User: The target is sulfopyruvate decarboxylase: MKAIFNKLNYKLNEHANEIHDVFKLHGIDFATGVPCGVQKNIIYNLINDPDIIHISATREAEAIGIAAGAYLAGKKPVVYMQNSGLFNCSNDIASLLIPYKIPIFLSITWRGCPGEDAPQHLITGKATISLLKSINIPYFVIEKSNRNDIINKLSLLFEKMEINQVPVVILLKRGWNK

The starting minibinder is: MRRRYSLDEVLERLVRYARRFAEDGDSDESRDDLERLVRGFSIALFVVFPDEPDEVRELIEEFLRLIRR

Structure prediction before any mutation:
């Protein structure tokens, strides 16, 4: 029991560590958000990195405001949240970040993606992609991925973010780190 | 060797953004966005420049003056 649990935790940390390495490579030095369990190891690395300033938010719209402020203060921020939080702050993204060219990297847990059997998530799951497309946010889905897929997808998003000065999204499916 | 921004460089960025916000600032949506930004900016500045609280406060007050016209 414990040995299997420890191997699973090691595997979860391995992919979270790969994401963290790409964040550091591309200069992420500020982190905020509303925590969720799917991202716990990503968030753990952000909190425990001495080169990253971390502050918790109580709501996703607050996290967007904090990250926008950090960007104006010369930082390169990441914001973590669940996709329900994306709906809660979609106006802040569409009316503050996009028109004023505030580039924020968003790490979003995708509940209710195709193949999920929890009926309460099906509508918001389908709506997540539609929302991102309707406001033209560049995004990639991170699912059962290897190191190279993670590095390539995140690096492309950082490039788009920097070139176009727009927010970008990774969508993390449940099981992404397996 | 801090390559990012001094507080003076942050002020220069704020002036550019404040002008854009002021041009748009007559709508109810723009005021809500600005209020969220001002709150978030205040929090972020004190965390980013923890040893310069008086200078941060002056920057926040200047930003407020610029976006309120």
């Amino acid at each position: 029991m414990k040995a299997i649990f420890n191997k699973l935790n090691y595997k979860l940390n391995e992919h979270a560590n790969e994401i963290h390495d790409v964040f550091k490579l591309h200069g992420i030095d500020f982190a905020t958000g509303v925590p969720c369990g799917v991202q716990k190891n990503i968030i753990y690395n952000l909190i425990n990195d001495p080169d990253i300033i971390h502050i918790s938010a109580t709501r996703e719209a607050e996290a967007i405001g904090i990250a926008a402020g950090a960007y104006l203060a010369g930082k390169k921020p990441v914001v973590y949240m669940q996709n329900s939080g994306l709906f809660n702050c979609s106006n802040d993204i569409a009316s503050l970040l996009i028109p004023y060219k505030i580039p924020i990297f968003l790490s979003i847990t995708w509940r209710g993606c195709p193949g999920e059997d929890a009926p309460q998530h099906l509508i918001t799951g389908k709506a997540t992609i539609s929302l991102l497309k309707s406001i033209n946010i560049p995004y990639f889905v991170i699912e059962k991925s290897n190191r190279n897929d993670i590095i390539n997808k995140l690096s492309l998003l950082f490039e788009k973010m920097e070139i176009n000065q727009v927010p970008v999204v990774i969508l993390l499916k449940r099981g992404w780190n397996k | 060797m801090r390559r990012r921004y001094s507080l003076d460089e942050v002020l220069e960025r704020l002036v550019r953004y404040a002008r854009r916000f002021a041009e748009d600032g007559d709508s109810d949506e723009s005021r809500d966005d600005l209020e969220r930004l001002v709150r978030g900016f205040s929090i972020a500045l004190f965390v980013v420049f923890p040893d310069e609280p008086d200078e941060v406060r002056e920057l926040i007050e200047e930003f407020l003056r610029l976006i309120r016209r």

Expert: All structures and binding effects discussed here come from computer modelling, not from measurement.

User: The first candidate changes binder tyrosine 17 to tryptophan, leucine 37 to histidine and valine 48 to isoleucine. What happens?

Expert: Predicted affinity is higher, and this becomes the reference. In the binder's first helix, Tyr17 lies against target Leu72, Tyr100 and Ile102, whereas Trp17 meets Leu96 and Tyr100. In the second helix, His37 gives up the leucine's contacts with target Ala68 and Leu72, keeps Leu96 and reaches Asp92, a plausible partner for a polar ring. Ile48 keeps target Lys75 and trades Ala73 for Phe30 and Ala70, perhaps filling that hydrophobic patch better. The three arrive together, so none can be credited alone.

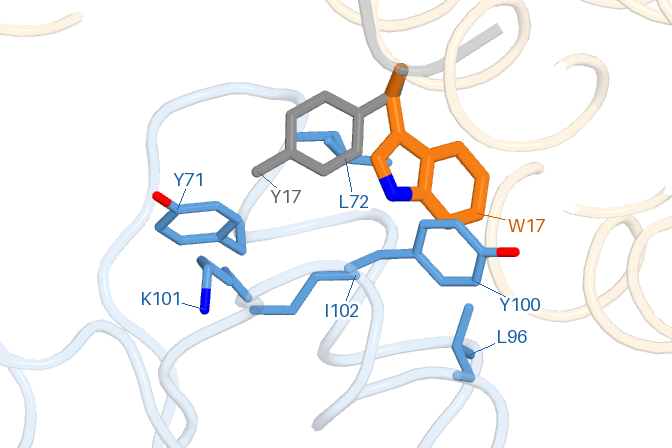
Tyrosine 17 to tryptophan near target Leu72, Leu96 and Tyr100, with the old side chain gray, the new one orange and target residues blue. Throughout, dashed lines are the polar contacts of just the one model drawn; the text goes by what most predictions agree on, which may be fewer bonds.

User: What about arginine 20 to glutamate, phenylalanine 41 to histidine and isoleucine 48 to phenylalanine?

Expert: These are predicted to weaken binding greatly, so the reference stands. The candidate cannot be placed reliably on the target, leaving only the old contacts to reason from. Binder Arg20 just grazes target Tyr100, but Phe41 covers target Gly65, Ala68, Gly69 and Leu72, and Ile48 fits against Phe30, Ala70 and Lys75. Histidine may be too polar for the first patch, or phenylalanine too bulky for the second.

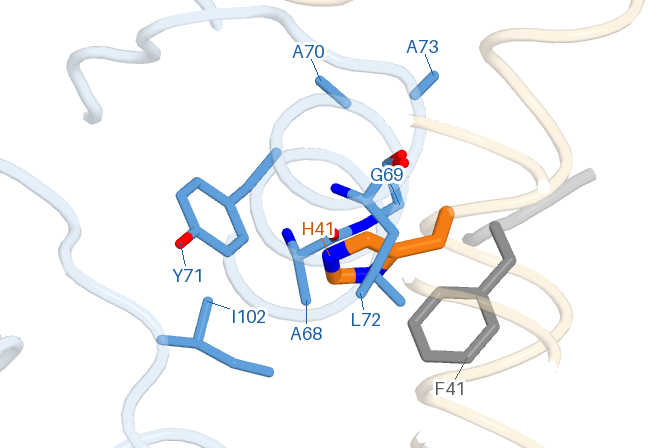
Phenylalanine 41 to histidine, overlaid on the earlier design's pose, near target Ala68, Gly69 and Leu72.

User: And aspartate 24 to glutamate, isoleucine 43 to leucine and leucine 45 to tyrosine?

Expert: Predicted affinity is much lower, and they are dropped. Binder loop residue 24 skims target Tyr100 either way. Leu43 keeps target Ile66 and adds Ile55, while Tyr45 presses on target Ala73, which the leucine only brushes. Elsewhere, binder Val10 loses Ala73, and Arg13 loses its hydrogen bonds to the backbone of target Tyr71 and Leu72. The large tyrosine may displace the first helix, though it is not tested alone.

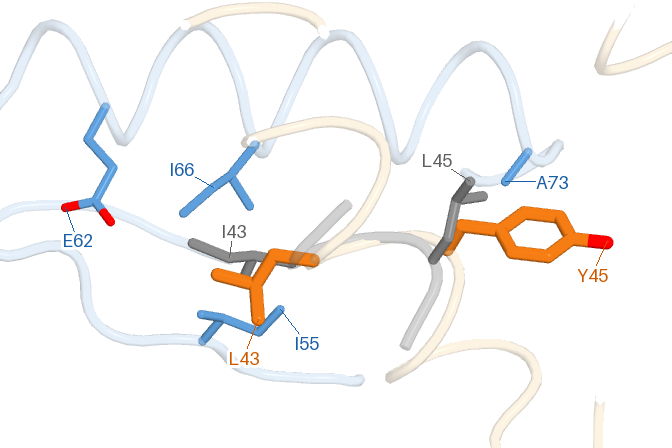
Isoleucine 43 to leucine and leucine 45 to tyrosine, with target Ile55, Ile66 and Ala73.

User: What does arginine 13 to isoleucine do by itself?

Expert: It is predicted to be harmless but no improvement, so Arg13 stays. Isoleucine keeps the contact with target Leu72 but cannot make the arginine's hydrogen bonds to the target backbone. Binder Tyr5 and Val10 now reach Leu72, and Tyr5 forms a backbone-to-backbone hydrogen bond with target Ala73, while some hydrophobic contacts elsewhere lapse. Gains and losses seem to cancel.

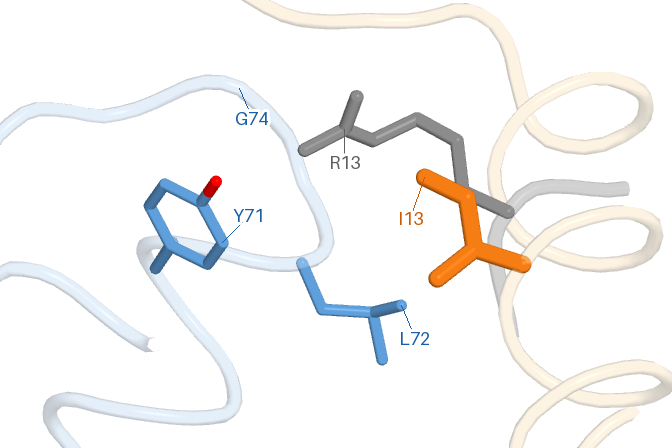
Arginine 13 to isoleucine beside target Tyr71, Leu72 and Gly74.

User: How does phenylalanine 41 to asparagine fare?

Expert: It is predicted to diminish binding and is not kept. Binder Asn41 hydrogen-bonds to the backbone of target Gly65 and still touches Gly69, but loses Ala68 and Leu72. Glycines and alanines leave a flat stretch on this target helix, which suits a broad ring. The new hydrogen bonding apparently cannot repay the lost hydrophobic cover.

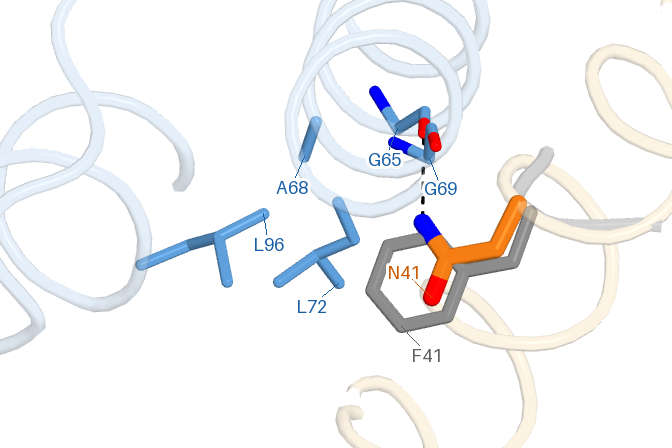
Phenylalanine 41 to asparagine, facing target Gly65, Ala68, Gly69 and Leu72.

User: Next, tyrosine 5 to phenylalanine and isoleucine 48 to serine?

Expert: The pair is predicted to be harmful, leaving the reference unchanged. In the binder's opening loop, Phe5 touches target Ala73 and Gly74 just as tyrosine does. Ser48, however, hardly reaches target Phe30 and Lys75 and loses Ala70. Shrinking that hydrophobic side chain to a small polar one is the likelier cause, though it is not isolated.

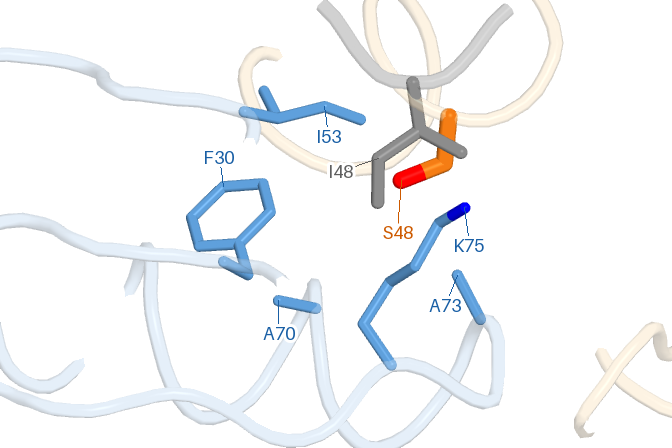
Isoleucine 48 to serine among target Phe30, Ala70, Ala73 and Lys75.

User: What about histidine 37 to phenylalanine with alanine 44 to valine?

Expert: They are predicted to diminish binding sharply, and neither is retained. Binder Phe37 leaves target Asp92, keeps Leu96 and spreads onto Ala68, Gly69 and Leu72, while binder Phe41 loses Ala68 and Leu72. Val44 adds target Phe30 to the alanine's Ile66, Gly69 and Ala70. The two rings may compete for one surface, or the branched valine may hold the helices apart.

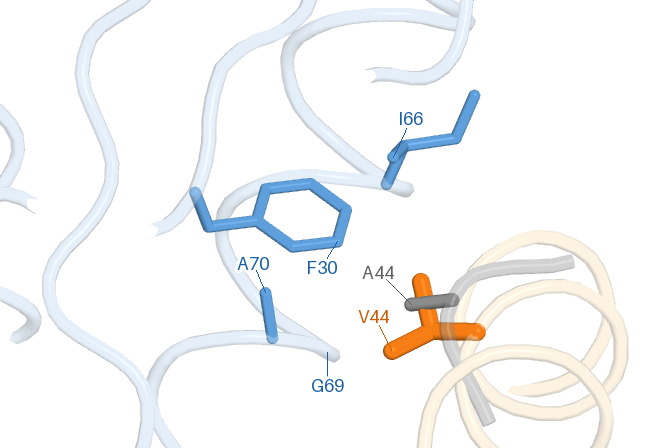
Alanine 44 to valine against target Phe30, Ile66, Gly69 and Ala70.

User: And arginine 3 to glutamine, phenylalanine 21 to methionine and aspartate 24 to asparagine?

Expert: Predicted affinity is essentially unchanged, so the reference stays. Binder Arg3 only skirts target Gly74, whereas Gln3 hydrogen-bonds to target Lys75. Met21 rests on target Tyr100 as the phenylalanine does, and Asn24 turns a faint touch on Tyr100 into a hydrogen bond. Such bonds at the rim probably gain little because water competes for them.

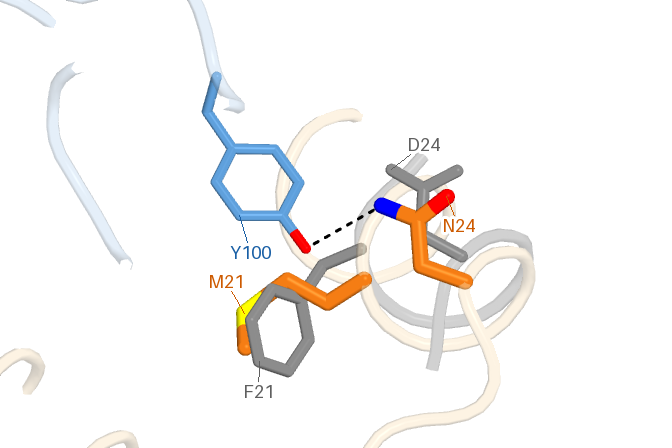
Phenylalanine 21 to methionine and aspartate 24 to asparagine around target Tyr100.

User: What follows from alanine 44 to aspartate and valine 47 to phenylalanine?

Expert: Predicted affinity is far lower, with no dependable bound arrangement, and both are discarded. In the reference, binder Ala44 sits tightly against target Ile66, Gly69 and Ala70, and Val47 touches target Ile53. Aspartate would probably bury a charge without a partner, and phenylalanine might not fit. Either could be responsible.

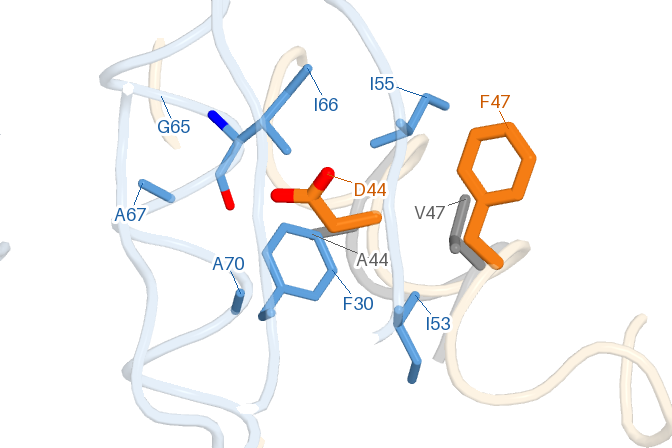
Alanine 44 to aspartate and valine 47 to phenylalanine, overlaid on the earlier design's pose, near target Phe30, Ile53, Ile66 and Ala70.

User: How about glycine 40 to glutamate?

Expert: This is predicted to boost binding and becomes the reference. Binder Gly40, in the second helix, has only slight contact with target Gly65 and Ile66. Glu40 lies against target Glu62 and Gly65. With another glutamate as its neighbor, charge attraction is an unlikely explanation. More plausibly, the side chain fills empty space and steadies the helix, which glycine tends to loosen.

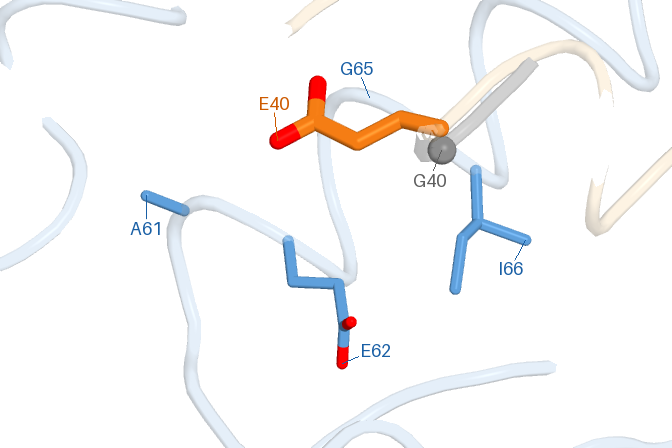
Glycine 40 to glutamate next to target Glu62, Gly65 and Ile66.

User: What if arginine 13 to isoleucine is combined with phenylalanine 21 to alanine?

Expert: The combination is predicted to strengthen binding and is carried forward as the reference. Binder Ile13 again keeps target Leu72 without the arginine's hydrogen bonds, and Ala21 largely withdraws from target Tyr100. Binder Tyr5 again gains Leu72 and the backbone bond to target Ala73, and the backbone of binder Arg3 bonds to target Lys75. The opening loop may be settling more closely. Ile13 alone is neutral before Glu40 is present, so the gain could come from Ala21 or from the mutations acting together.

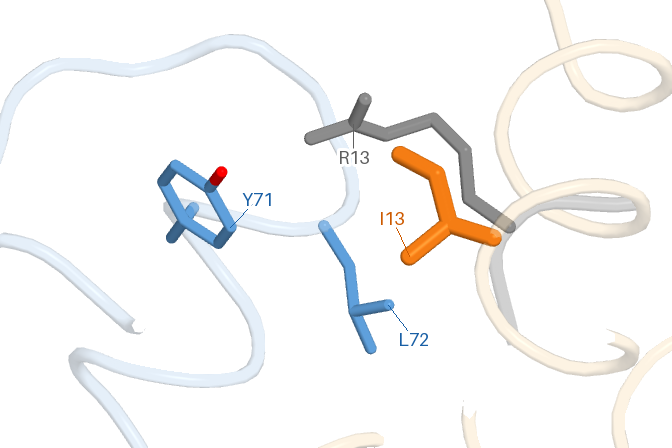
Arginine 13 to isoleucine alongside target Tyr71 and Leu72.

User: What does valine 10 to aspartate do?

Expert: It is predicted to be very harmful and is rejected. Binder Val10, in the first helix, rests on target Leu72, while Asp10 makes only glancing contact with Leu72, Ala73 and Gly74. Binder Tyr5 also loses Leu72, and the backbone bonds from Arg3 and Tyr5 to the target disappear. A charge in this hydrophobic cluster seems to unseat the adjoining loop.

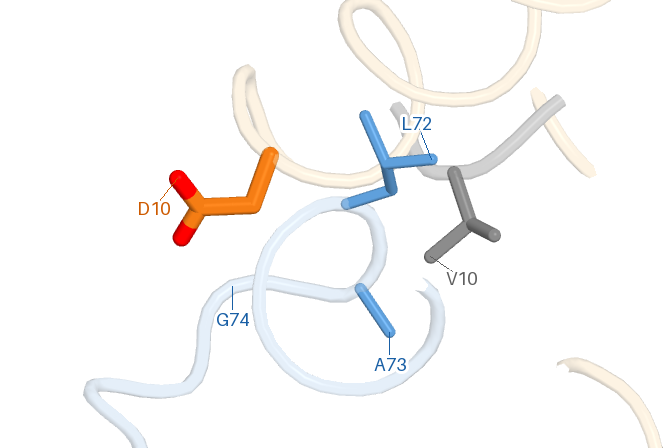
Valine 10 to aspartate, with the old binder overlaid on the new pose, near target Leu72, Ala73 and Gly74.

User: And arginine 4 to glutamine together with valine 10 to aspartate?

Expert: Predicted affinity is again much lower, so the reference holds. Binder Arg4 lightly touches target Ala73 and Lys75, and Gln4 has no lasting contact. Asp10 leaves target Leu72, and the same loop contacts vanish. The aspartate causes a large drop by itself, and the glutamine does not rescue it.

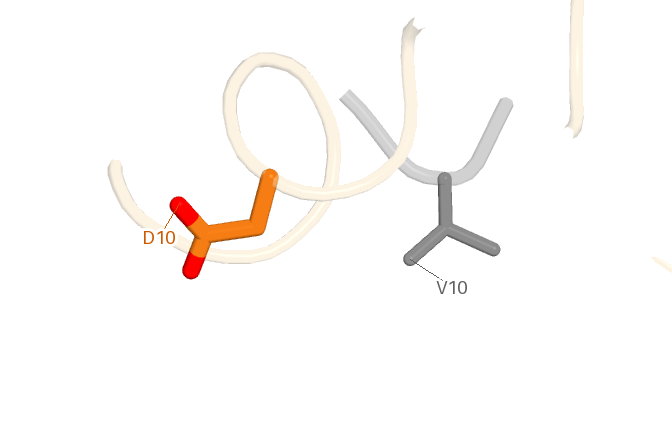
Valine 10 to aspartate, with the old binder overlaid on the new pose and no target residue near enough to draw.

User: What about aspartate 26 to alanine, leucine 34 to methionine and serine 42 to alanine?

Expert: These are predicted to weaken binding and are left out. Binder positions 26 and 42 make no persistent target contact before or after, and residue 34 lies against target Tyr100 as either leucine or methionine. The contacts do not explain the decline.

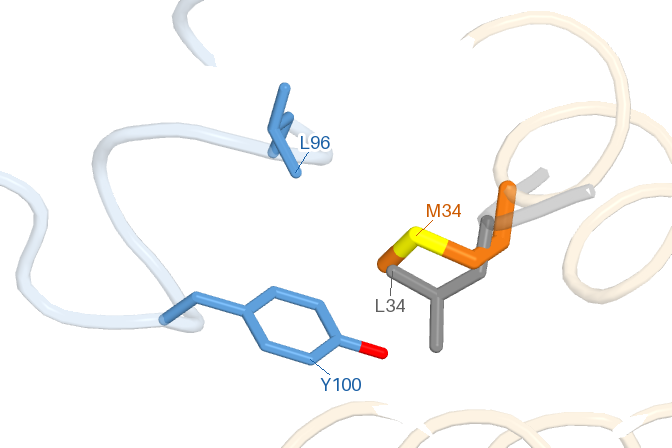
Leucine 34 to methionine near target Leu96 and Tyr100.

User: How do serine 6 to isoleucine and phenylalanine 46 to lysine fare?

Expert: Predicted affinity is lower, and neither is adopted. Neither binder position consistently touches the target, before or after, yet binder Arg3 and Tyr5 lose their backbone bonds to it, and Tyr5 leaves target Leu72. The effect is presumably indirect: Ser6 may cap the start of the first helix, and Phe46 may support the binder's core.

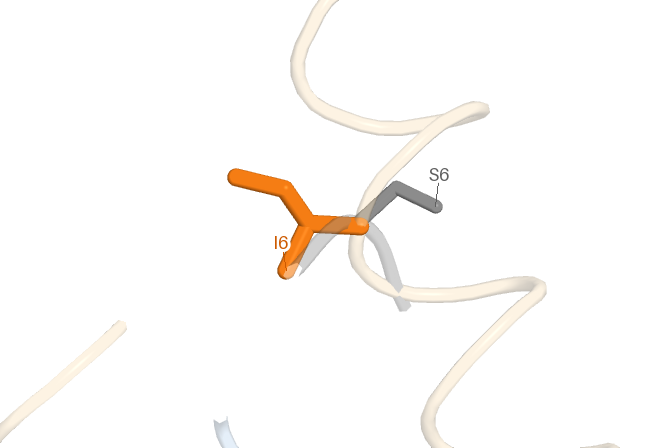
Serine 6 to isoleucine, with no target residue close enough to show.

User: And proline 53 to lysine, glutamate 55 to leucine and arginine 57 to aspartate?

Expert: They are predicted to diminish binding greatly, so the reference remains. All lie in the binder's third helix, without stable target contact in either form. Still, the opening loop loses its backbone bonds to target Ala73 and Lys75, and binder Arg4 ends up near the like-charged Lys75. A disturbed fold is possible, but direct contacts give no clear cause.

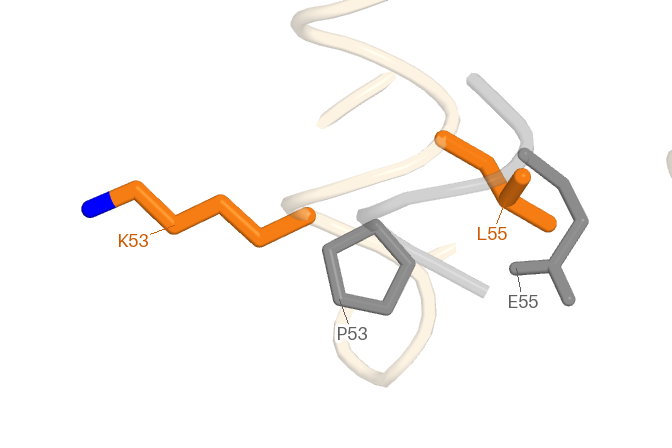
Proline 53 to lysine and glutamate 55 to leucine, with no target residue within drawing range.

User: Which design is best overall?

Expert: The one carrying Ile13, Trp17, Ala21, His37, Glu40 and Ile48. Its predicted affinity is much higher than the starting design's, and its interface is modelled with confidence.

Its sequence is: MRRRYSLDEVLEILVRWARRAAEDGDSDESRDDLERHVREFSIALFVIFPDEPDEVRELIEEFLRLIRR

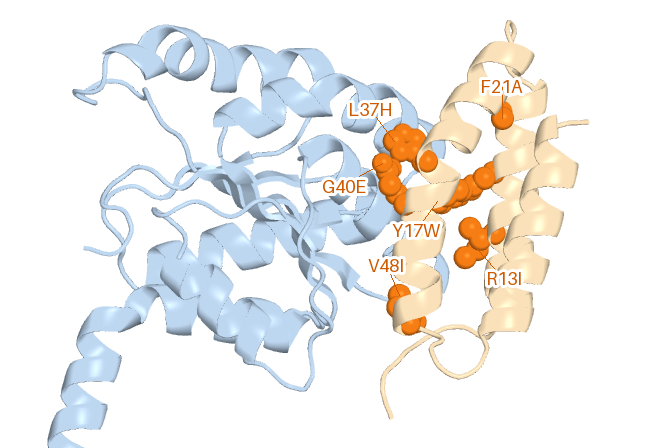
The whole final complex, with the target pale blue, the binder pale orange and side chains that differ from the start as orange spheres.

User: What does this target want from a binder?

Expert: The predictions favor hydrophobic cover of the target helix running from Gly65 to Ala73. Binder Tyr5, Val10, Ile13, Leu14 and Trp17 gather around target Leu72, with Trp17 also reaching Tyr100 and Ile102, and the opening loop bonds through its backbone to target Ala73 and Lys75. Along the binder's second helix, the favored pattern is a broad hydrophobic ring at 41, a small residue at 44 and aliphatic side chains at 43, 47 and 48, facing target Ile55, Ile66 and Phe30. Polar residues suit the edge: binder His37 hydrogen-bonds to target Asp92, and glutamate is preferred to glycine at 40. Position 21 needs no large side chain.

The clearest things to avoid are a negative charge at binder position 10 and a small polar residue at 41. Evidence from combined mutations also argues against bulk or charge at 44, serine or phenylalanine at 48, and assuming that residues away from the interface are free to change. Extra hydrogen bonds or contacts do not by themselves mean higher predicted affinity.